Designing a nanobody against a bacterial 1,4-alpha-glucan branching enzyme

How does a protein grip a surface that water already suits so well? This site on a bacterial 1,4-alpha-glucan branching enzyme consists mainly of a helix rich in arginine and glutamate and some largely polar loops. A binder must pay for the water it displaces with hydrogen bonds, matched charges and close packing.

Target sequence, possibly a single domain of the enzyme: MAQANKITDHDRIRRWAEERGGRPARVRDTAGRGGGGVLRFDFQEKDEALEEIPWDEFFRIFDENKLALLEQDETASGKTSRFSKFVNR

Starting nanobody (VHH) sequence: QVQLVESGGGLVQPGGSLRLSCAASGSISSFLSIGWYRQAPGEQRESVASMYSRGSTSYADSVKGRFTISRDNAKNTVALQMNSLKPEDTAVYYCHAILGYYDELDDYWGQGTQVTVSS

Folding the sequences together gives this model.
């Protein structure tokens, strides 16, 4: 299967998401928990489980929770991949 | 399925300007991203400027303030206005687009247009 990269650089993460149509988001109703909420990328037009947040808030939560993004650039077939997950640094 | 055709390259003196254009065969409103990469001989291809489906843009640090990406929906084109050109901007410039709906996305590349900045 294709290689995944573990990254923490904000500009690299933002570009990875935006060029794939992803928006910075949080799982709805998780903002009141310690850590500021559960981060996701929203790749769909309307996902009612997610609320879009500004990139500056997204990265504040990301850094405060010591997260990294495990992202795949290409699938095994050579197409551009949308697979990622947030992991501990 | 999507064809991208660049135009507007050429030879220009340092400090000059060029405007690149990318014509697309499909509607550019359906692209997740569209933009410009460049590659000089012996170097890796690098992103220059991109426009995303929600209208945000990004630029390489080396071109910020000098290059501007824009689109013309009526002509179905994306343009790169390049001002204050320097010899280090010499490269083949490629139009690049990403589109798709699910977990796997398709990339499309133009054939490239040469930009040479030389006295």
């Amino acid at each position: 299967m294709a290689q995944a990269n573990k990254i923490t650089d904000h500009d690299r993460i933002r570009r990875w998401a935006e060029e794939r149509g992803g928006r910075p988001a949080r799982v709805r109703d998780t903002a009141g928990r310690g850590g500021g909420g559960v981060l996701r990328f929203d790749f769909q037009e309307k996902d009612e489980a997610l609320e879009e947040i500004p990139w500056d808030e997204f990265f504040r939560i990301f850094d405060e929770n010591k997260l990294a993004l495990l992202e795949q650039d290409e699938t095994a077939s050579g197409k551009t991949s949308r697979f990622s997950k947030f992991v501990n640094r | 399925q999507v064809q991208l055709v660049e135009s507007g390259g050429g030879l220009v003196q340092p400090g000059g300007s060029l405007r690149l254009s990318c014509a697309a065969s499909g509607s550019i409103s359906s692209f997740l991203s569209i933009g410009w990469y460049r590659q000089a001989p012996g170097e890796q291809r690098e992103s220059v400027a991109s426009m995303y489906s929600r209208g945000s843009t990004s630029y390489a640090d080396s071109v910020k303030g000098r290059f501007t990406i824009s689109r013309d929906n009526a002509k179905n084109t994306v343009a790169l206005q390049m001002n204050s050109l320097k010899p280090e901007d010499t490269a083949v410039y490629y139009c690049h687009a990403i589109l798709g709906y699910y977990d796997e996305l398709d990339d499309y590349w133009g054939q490239g247009t040469q930009v040479t900045v030389s006295s």

All structures and binding outcomes here are computed predictions, and none comes from an assay. Residues are numbered sequentially along each chain, not by an antibody scheme.

In the starting model, the binder's CDR1 and CDR2 loops meet the target around E18 to R23, while CDR3 runs along the target loop from T75 to R82. Each candidate is made from the baseline, the best design so far, and compared with it.

1. If we make E104->D/L105->G/D107->S in CDR3, do we lose affinity? Yes, predicted affinity falls sharply, and the baseline stays. Originally, E104 lies against target T75 and K79 and hydrogen-bonds to S77, L105 nestles against target R20, T80 and R82, and D107 hydrogen-bonds to target T80. The candidate cannot be placed reliably, and no single edit can be blamed.

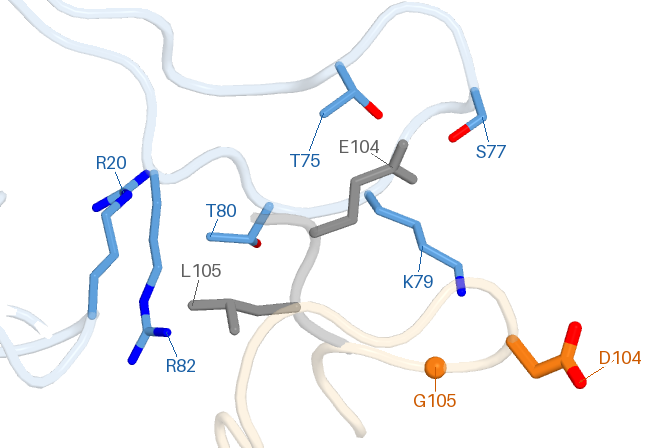
E104->D and L105->G overlaid on the earlier pose, with old side chains gray, new ones orange, and target residues, including R20, S77 and T80, blue. Each close-up shows one of several predicted models, with close polar atoms joined by dashes; some don't hold up in repeat predictions, and the text doesn't count them.

2. After Y101->K in CDR3, does the binder attach better than before? Yes, it is predicted to attach better, and this becomes the baseline. Either residue makes a backbone hydrogen bond to target R82, so the contacts do not explain the gain.

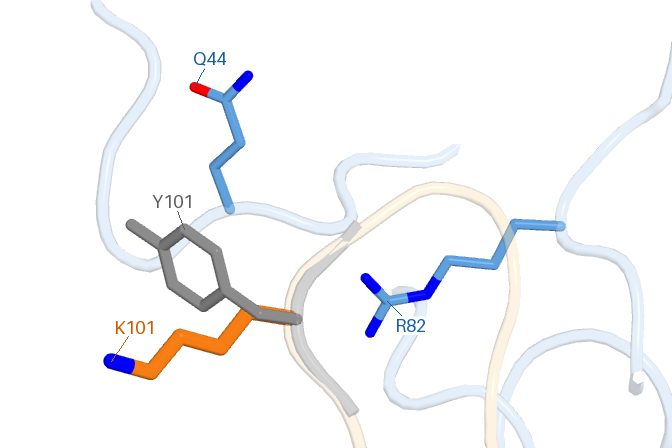
Y101->K beside target Q44 and R82.

3. What does L105->A in CDR3 do to binding? It greatly impairs predicted binding and is dropped. Leucine rests against target R20, T80 and R82 and pairs its backbone with that of T80, whereas alanine yields no dependable pose. A methyl group is probably too small to cover the nonpolar parts of those side chains.

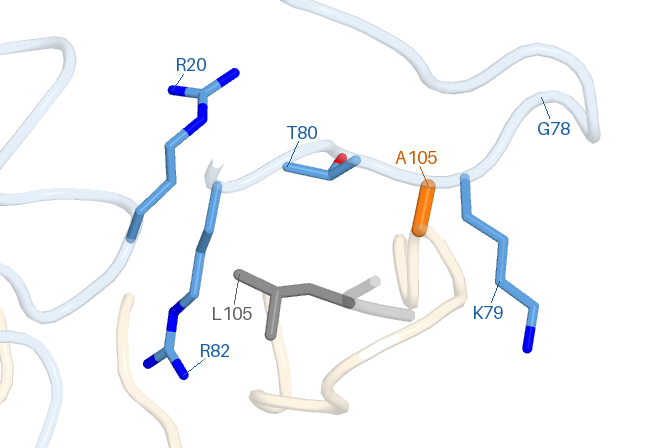
L105->A overlaid on the earlier pose, near target R20, T80 and R82.

4. If we make L32->W in CDR1, do we lose affinity? No, the model says we gain it, and the edit is kept. Both side chains lie against target R20 and G21. The broad indole ring may cover more of this patch, where glycine leaves the backbone accessible.

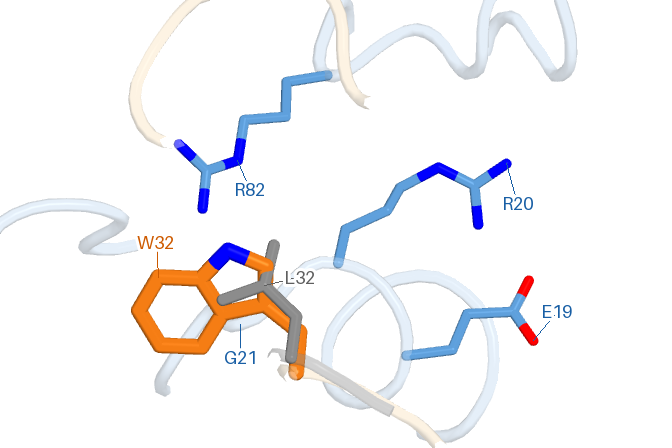
L32->W with target E19, R20, G21 and R82.

5. Does the binder attach better after Y102->H in CDR3? No, it is expected to attach about as before, so the baseline stands. The backbone hydrogen bond to target R82 persists, plausibly because it needs neither ring.

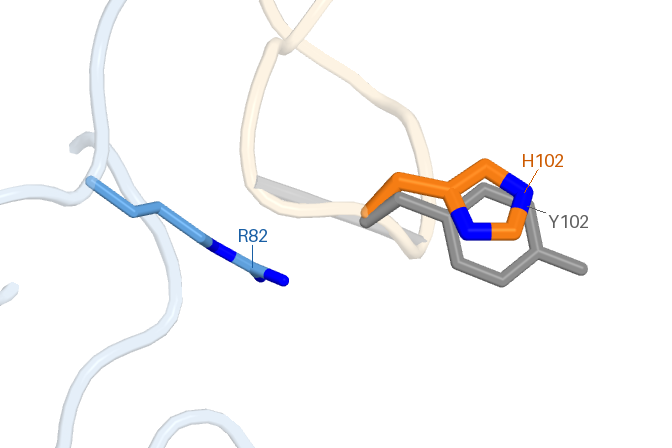
Y102->H next to target R82.

6. What does S58->Y/Y102->H/D103->E do to binding? It enhances computed binding, and all three edits carry forward. In CDR2, S58 only grazes target R15, while tyrosine packs against it. CDR3 positions 102 and 103 keep their backbone hydrogen bonds to target R82. An aromatic ring against arginine is a plausible source of the gain, but that edit is not isolated here.

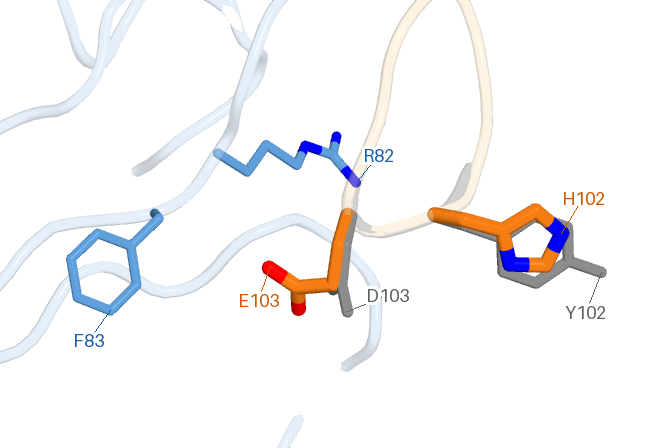
D103->E and Y102->H with target R82 and F83.

7. Does L105->I cost us affinity? Yes, predicted affinity drops steeply, and leucine stays. Its fit against target R20, T80 and R82 gives way to an uncertain pose. Isoleucine is the same size but branches nearer the backbone, which suggests that shape matters here.

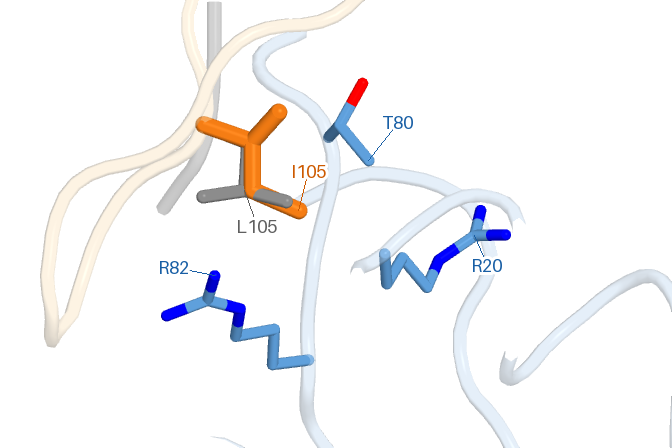
L105->I among target R20, T80 and R82.

8. After S50->M/Y52->R/G100->S, does the binder attach better? No, it is modelled to attach far less well, and the edits are discarded. In the baseline, Y52 of CDR2 hydrogen-bonds to target R15 and lies against E18 and E19, while binder S50 and G100 just brush target R15 and R82, respectively. The candidate has no trustworthy pose. Losing the ring or crowding either small position could be responsible.

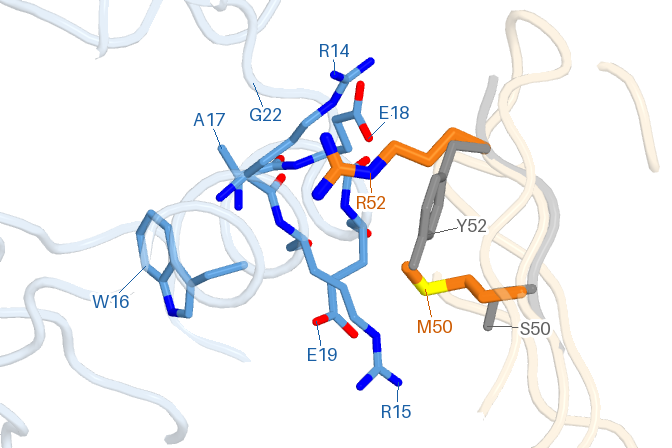
Y52->R and S50->M overlaid on the earlier pose, near target R15, E18 and E19.

9. What does S33->G in CDR1 do to binding? It impairs predicted binding, so serine remains. Serine sits against target E19, which glycine scarcely reaches. Binder Y52 gains packing against target R15, but apparently too little to offset the lost contact or a looser loop.

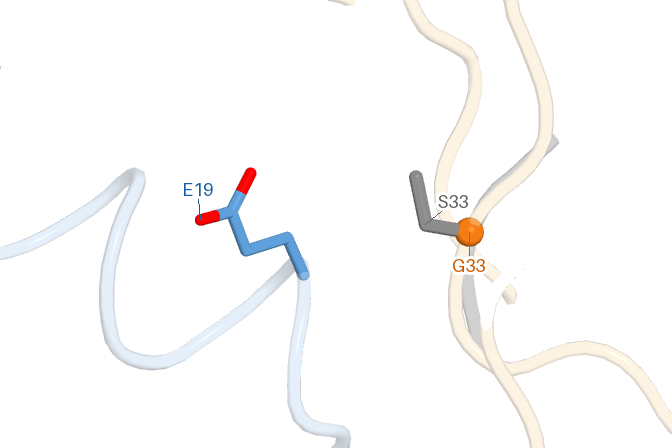
S33->G beside target E19.

10. If we make G100->A in CDR3, do we lose affinity? Yes, computed affinity falls a long way, and glycine is retained. Glycine hardly meets target R82, and alanine gives no reliable pose, so contacts offer little explanation. The loop may need a backbone shape that glycine adopts more easily.

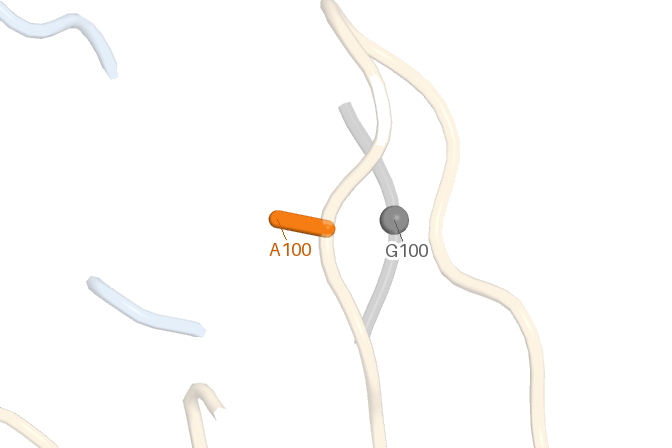
G100->A, with no target residue near enough to draw.

11. Is attachment better after D107->F in CDR3? No, it is predicted to be much poorer, and the baseline holds. Aspartate hydrogen-bonds to target T80, while the phenylalanine candidate cannot be placed with confidence. A bulky ring unable to make that bond probably suits this spot badly.

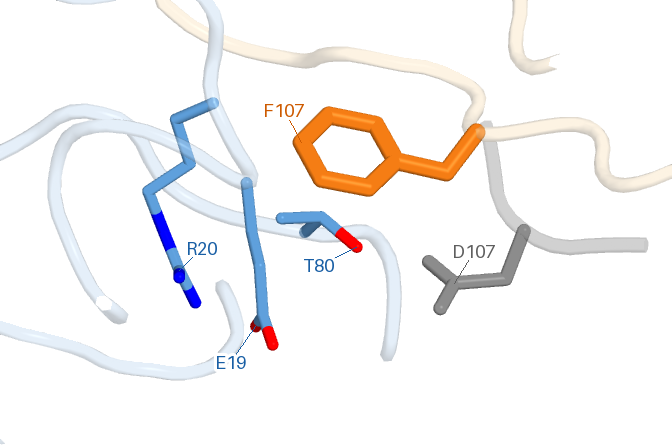
D107->F with target E19, R20 and T80.

12. How does L105->H affect binding? It severely impairs modelled binding and is set aside. No convincing pose replaces leucine's packing against target R20, T80 and R82. A flat, polar ring seems a poor substitute for a branched hydrocarbon.

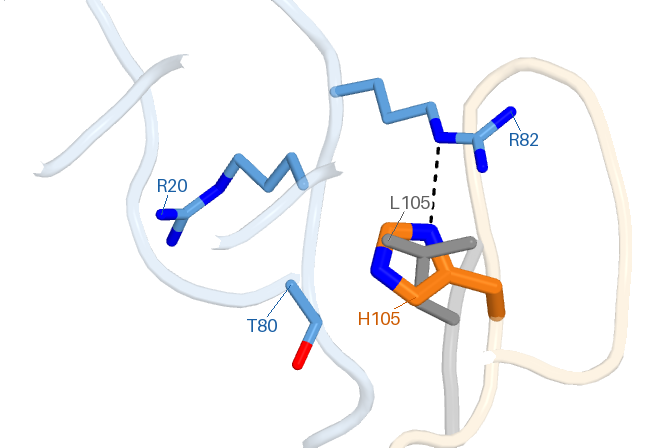
L105->H among target R20, T80 and R82.

13. If we make L105->A on the present baseline, do we lose affinity? Yes, predicted affinity again falls sharply, and leucine stays. This time there is a pose: alanine keeps the backbone hydrogen bond with target T80 but loses the packing against R20, T80 and R82. Binder W32 shifts from target G21 to R82, and binder R54 trades its salt bridge with target E52 for a hydrogen bond to the G21 backbone. Binder I98 reaches target T80, while binder E104 leaves target T75. The backbone bond and new contacts appear unable to replace leucine's side chain.

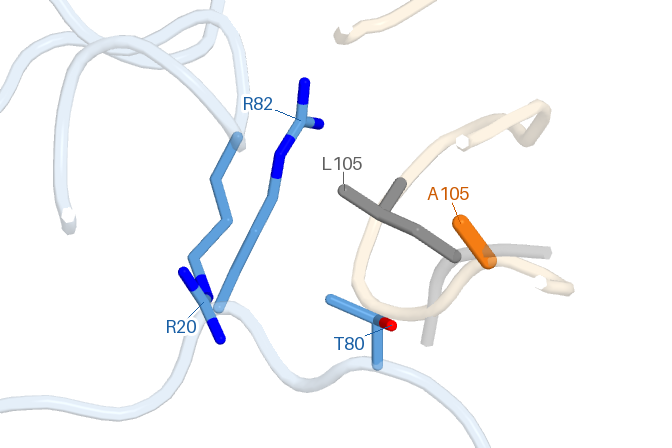
L105->A with target R20, T80 and R82.

14. Does the binder attach better with L105->R? No, it is expected to attach far less well, and the edit is dropped. The pose becomes uncertain. Where leucine offers a neutral surface to target R20 and R82, arginine brings a positive charge that they probably repel.

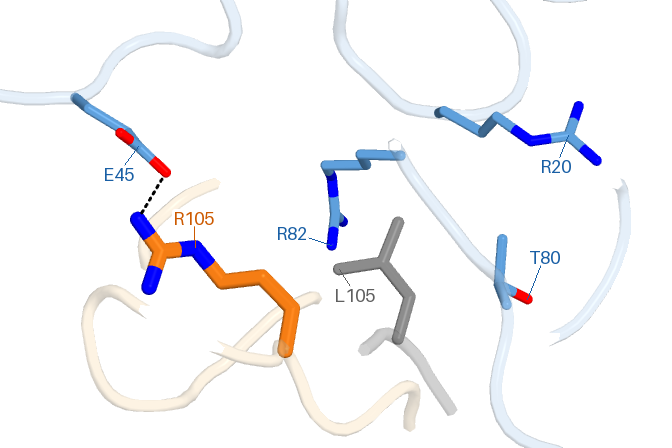
L105->R near target R20, E45, T80 and R82.

15. What does L105->F do to binding? It strongly impairs predicted binding, leaving the baseline unchanged. Phenylalanine is hydrophobic too, yet no dependable pose shows it taking leucine's place against target R20, T80 and R82. Its ring may be too large or rigid.

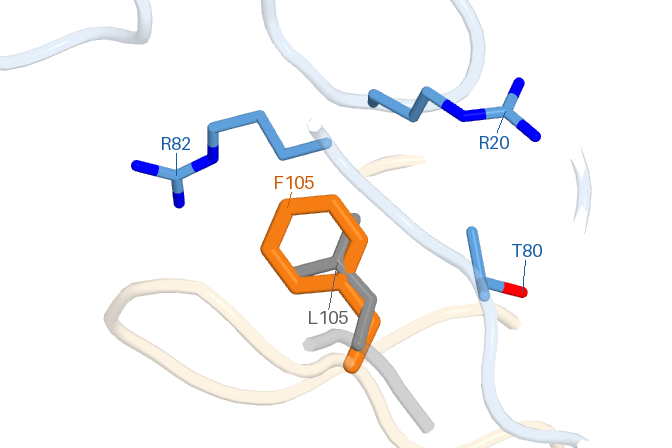
L105->F among target R20, T80 and R82.

16. If we make Y58->F in CDR2, do we lose affinity? No, computed affinity is about the same, and the baseline keeps tyrosine. Both rings rest against target R15, suggesting that the hydroxyl adds little.

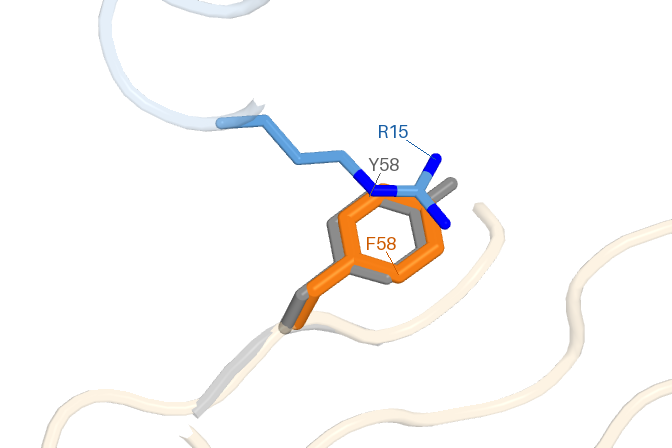
Y58->F beside target R15.

17. After R54->A in CDR2, does the binder attach better? Yes, it is predicted to attach better, and the edit joins the baseline. Arginine forms a salt bridge with target E52 but also presses against the positively charged target R23. Alanine instead touches target E18. Elsewhere, binder Y52 and I98 gain packing against target R15 and T80, respectively, and binder H102 gains a backbone hydrogen bond to target E45. Relief from repulsion may outweigh the lost salt bridge and let the binder settle closer.

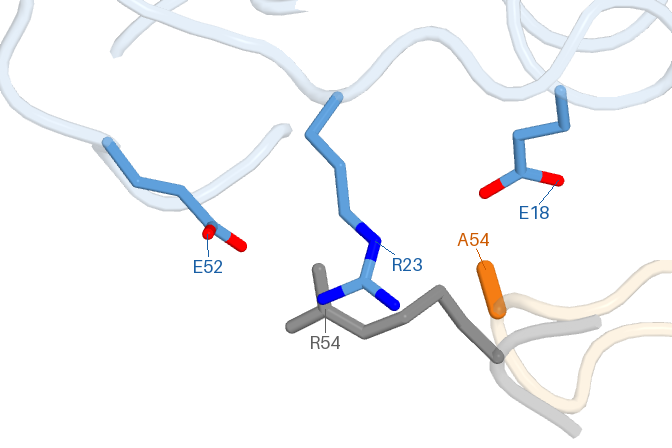
R54->A with target E18, R23 and E52.

The best design overall is candidate 17, which carries L32->W/R54->A/S58->Y/Y101->K/Y102->H/D103->E. Its predicted binding is far better than that of the starting nanobody, and its interface is modelled with confidence.

Final sequence: QVQLVESGGGLVQPGGSLRLSCAASGSISSFWSIGWYRQAPGEQRESVASMYSAGSTYYADSVKGRFTISRDNAKNTVALQMNSLKPEDTAVYYCHAILGKHEELDDYWGQGTQVTVSS

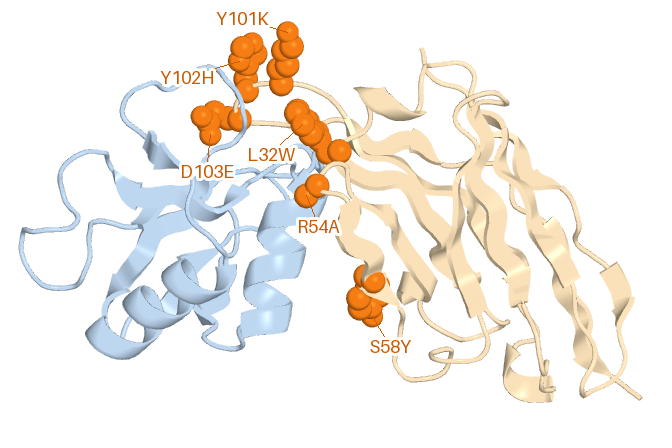
The final complex, with the target pale blue, the binder pale orange and the side chains that differ from the start as orange spheres.

What does this target want from a binder? The predictions favor a CDR3 that pairs its backbone with target R82 and T80 through binder positions 103 and 105. Above all, they favor leucine at 105, where alanine, isoleucine, histidine, arginine and phenylalanine all fare far worse. Nearby, the binder's acidic E104, D106 and D107 engage target S77, K79 and T80, respectively, although only D107 is probed alone. Glycine is preferred at binder position 100, perhaps for loop shape, and lysine over tyrosine at 101, for unclear reasons.

Along the helix, the predictions favor broad rings: binder W32 against target R20 and G21, binder Y52 across target R15, E18 and E19, and tyrosine or phenylalanine at 58 against target R15. Small side chains fit between them, with binder S33 on target E19 and binder A54 on target E18. The models argue against reshaping L105, enlarging G100, removing the side chain of S33, putting a bulky nonpolar ring at 107, or holding an arginine next to target R23.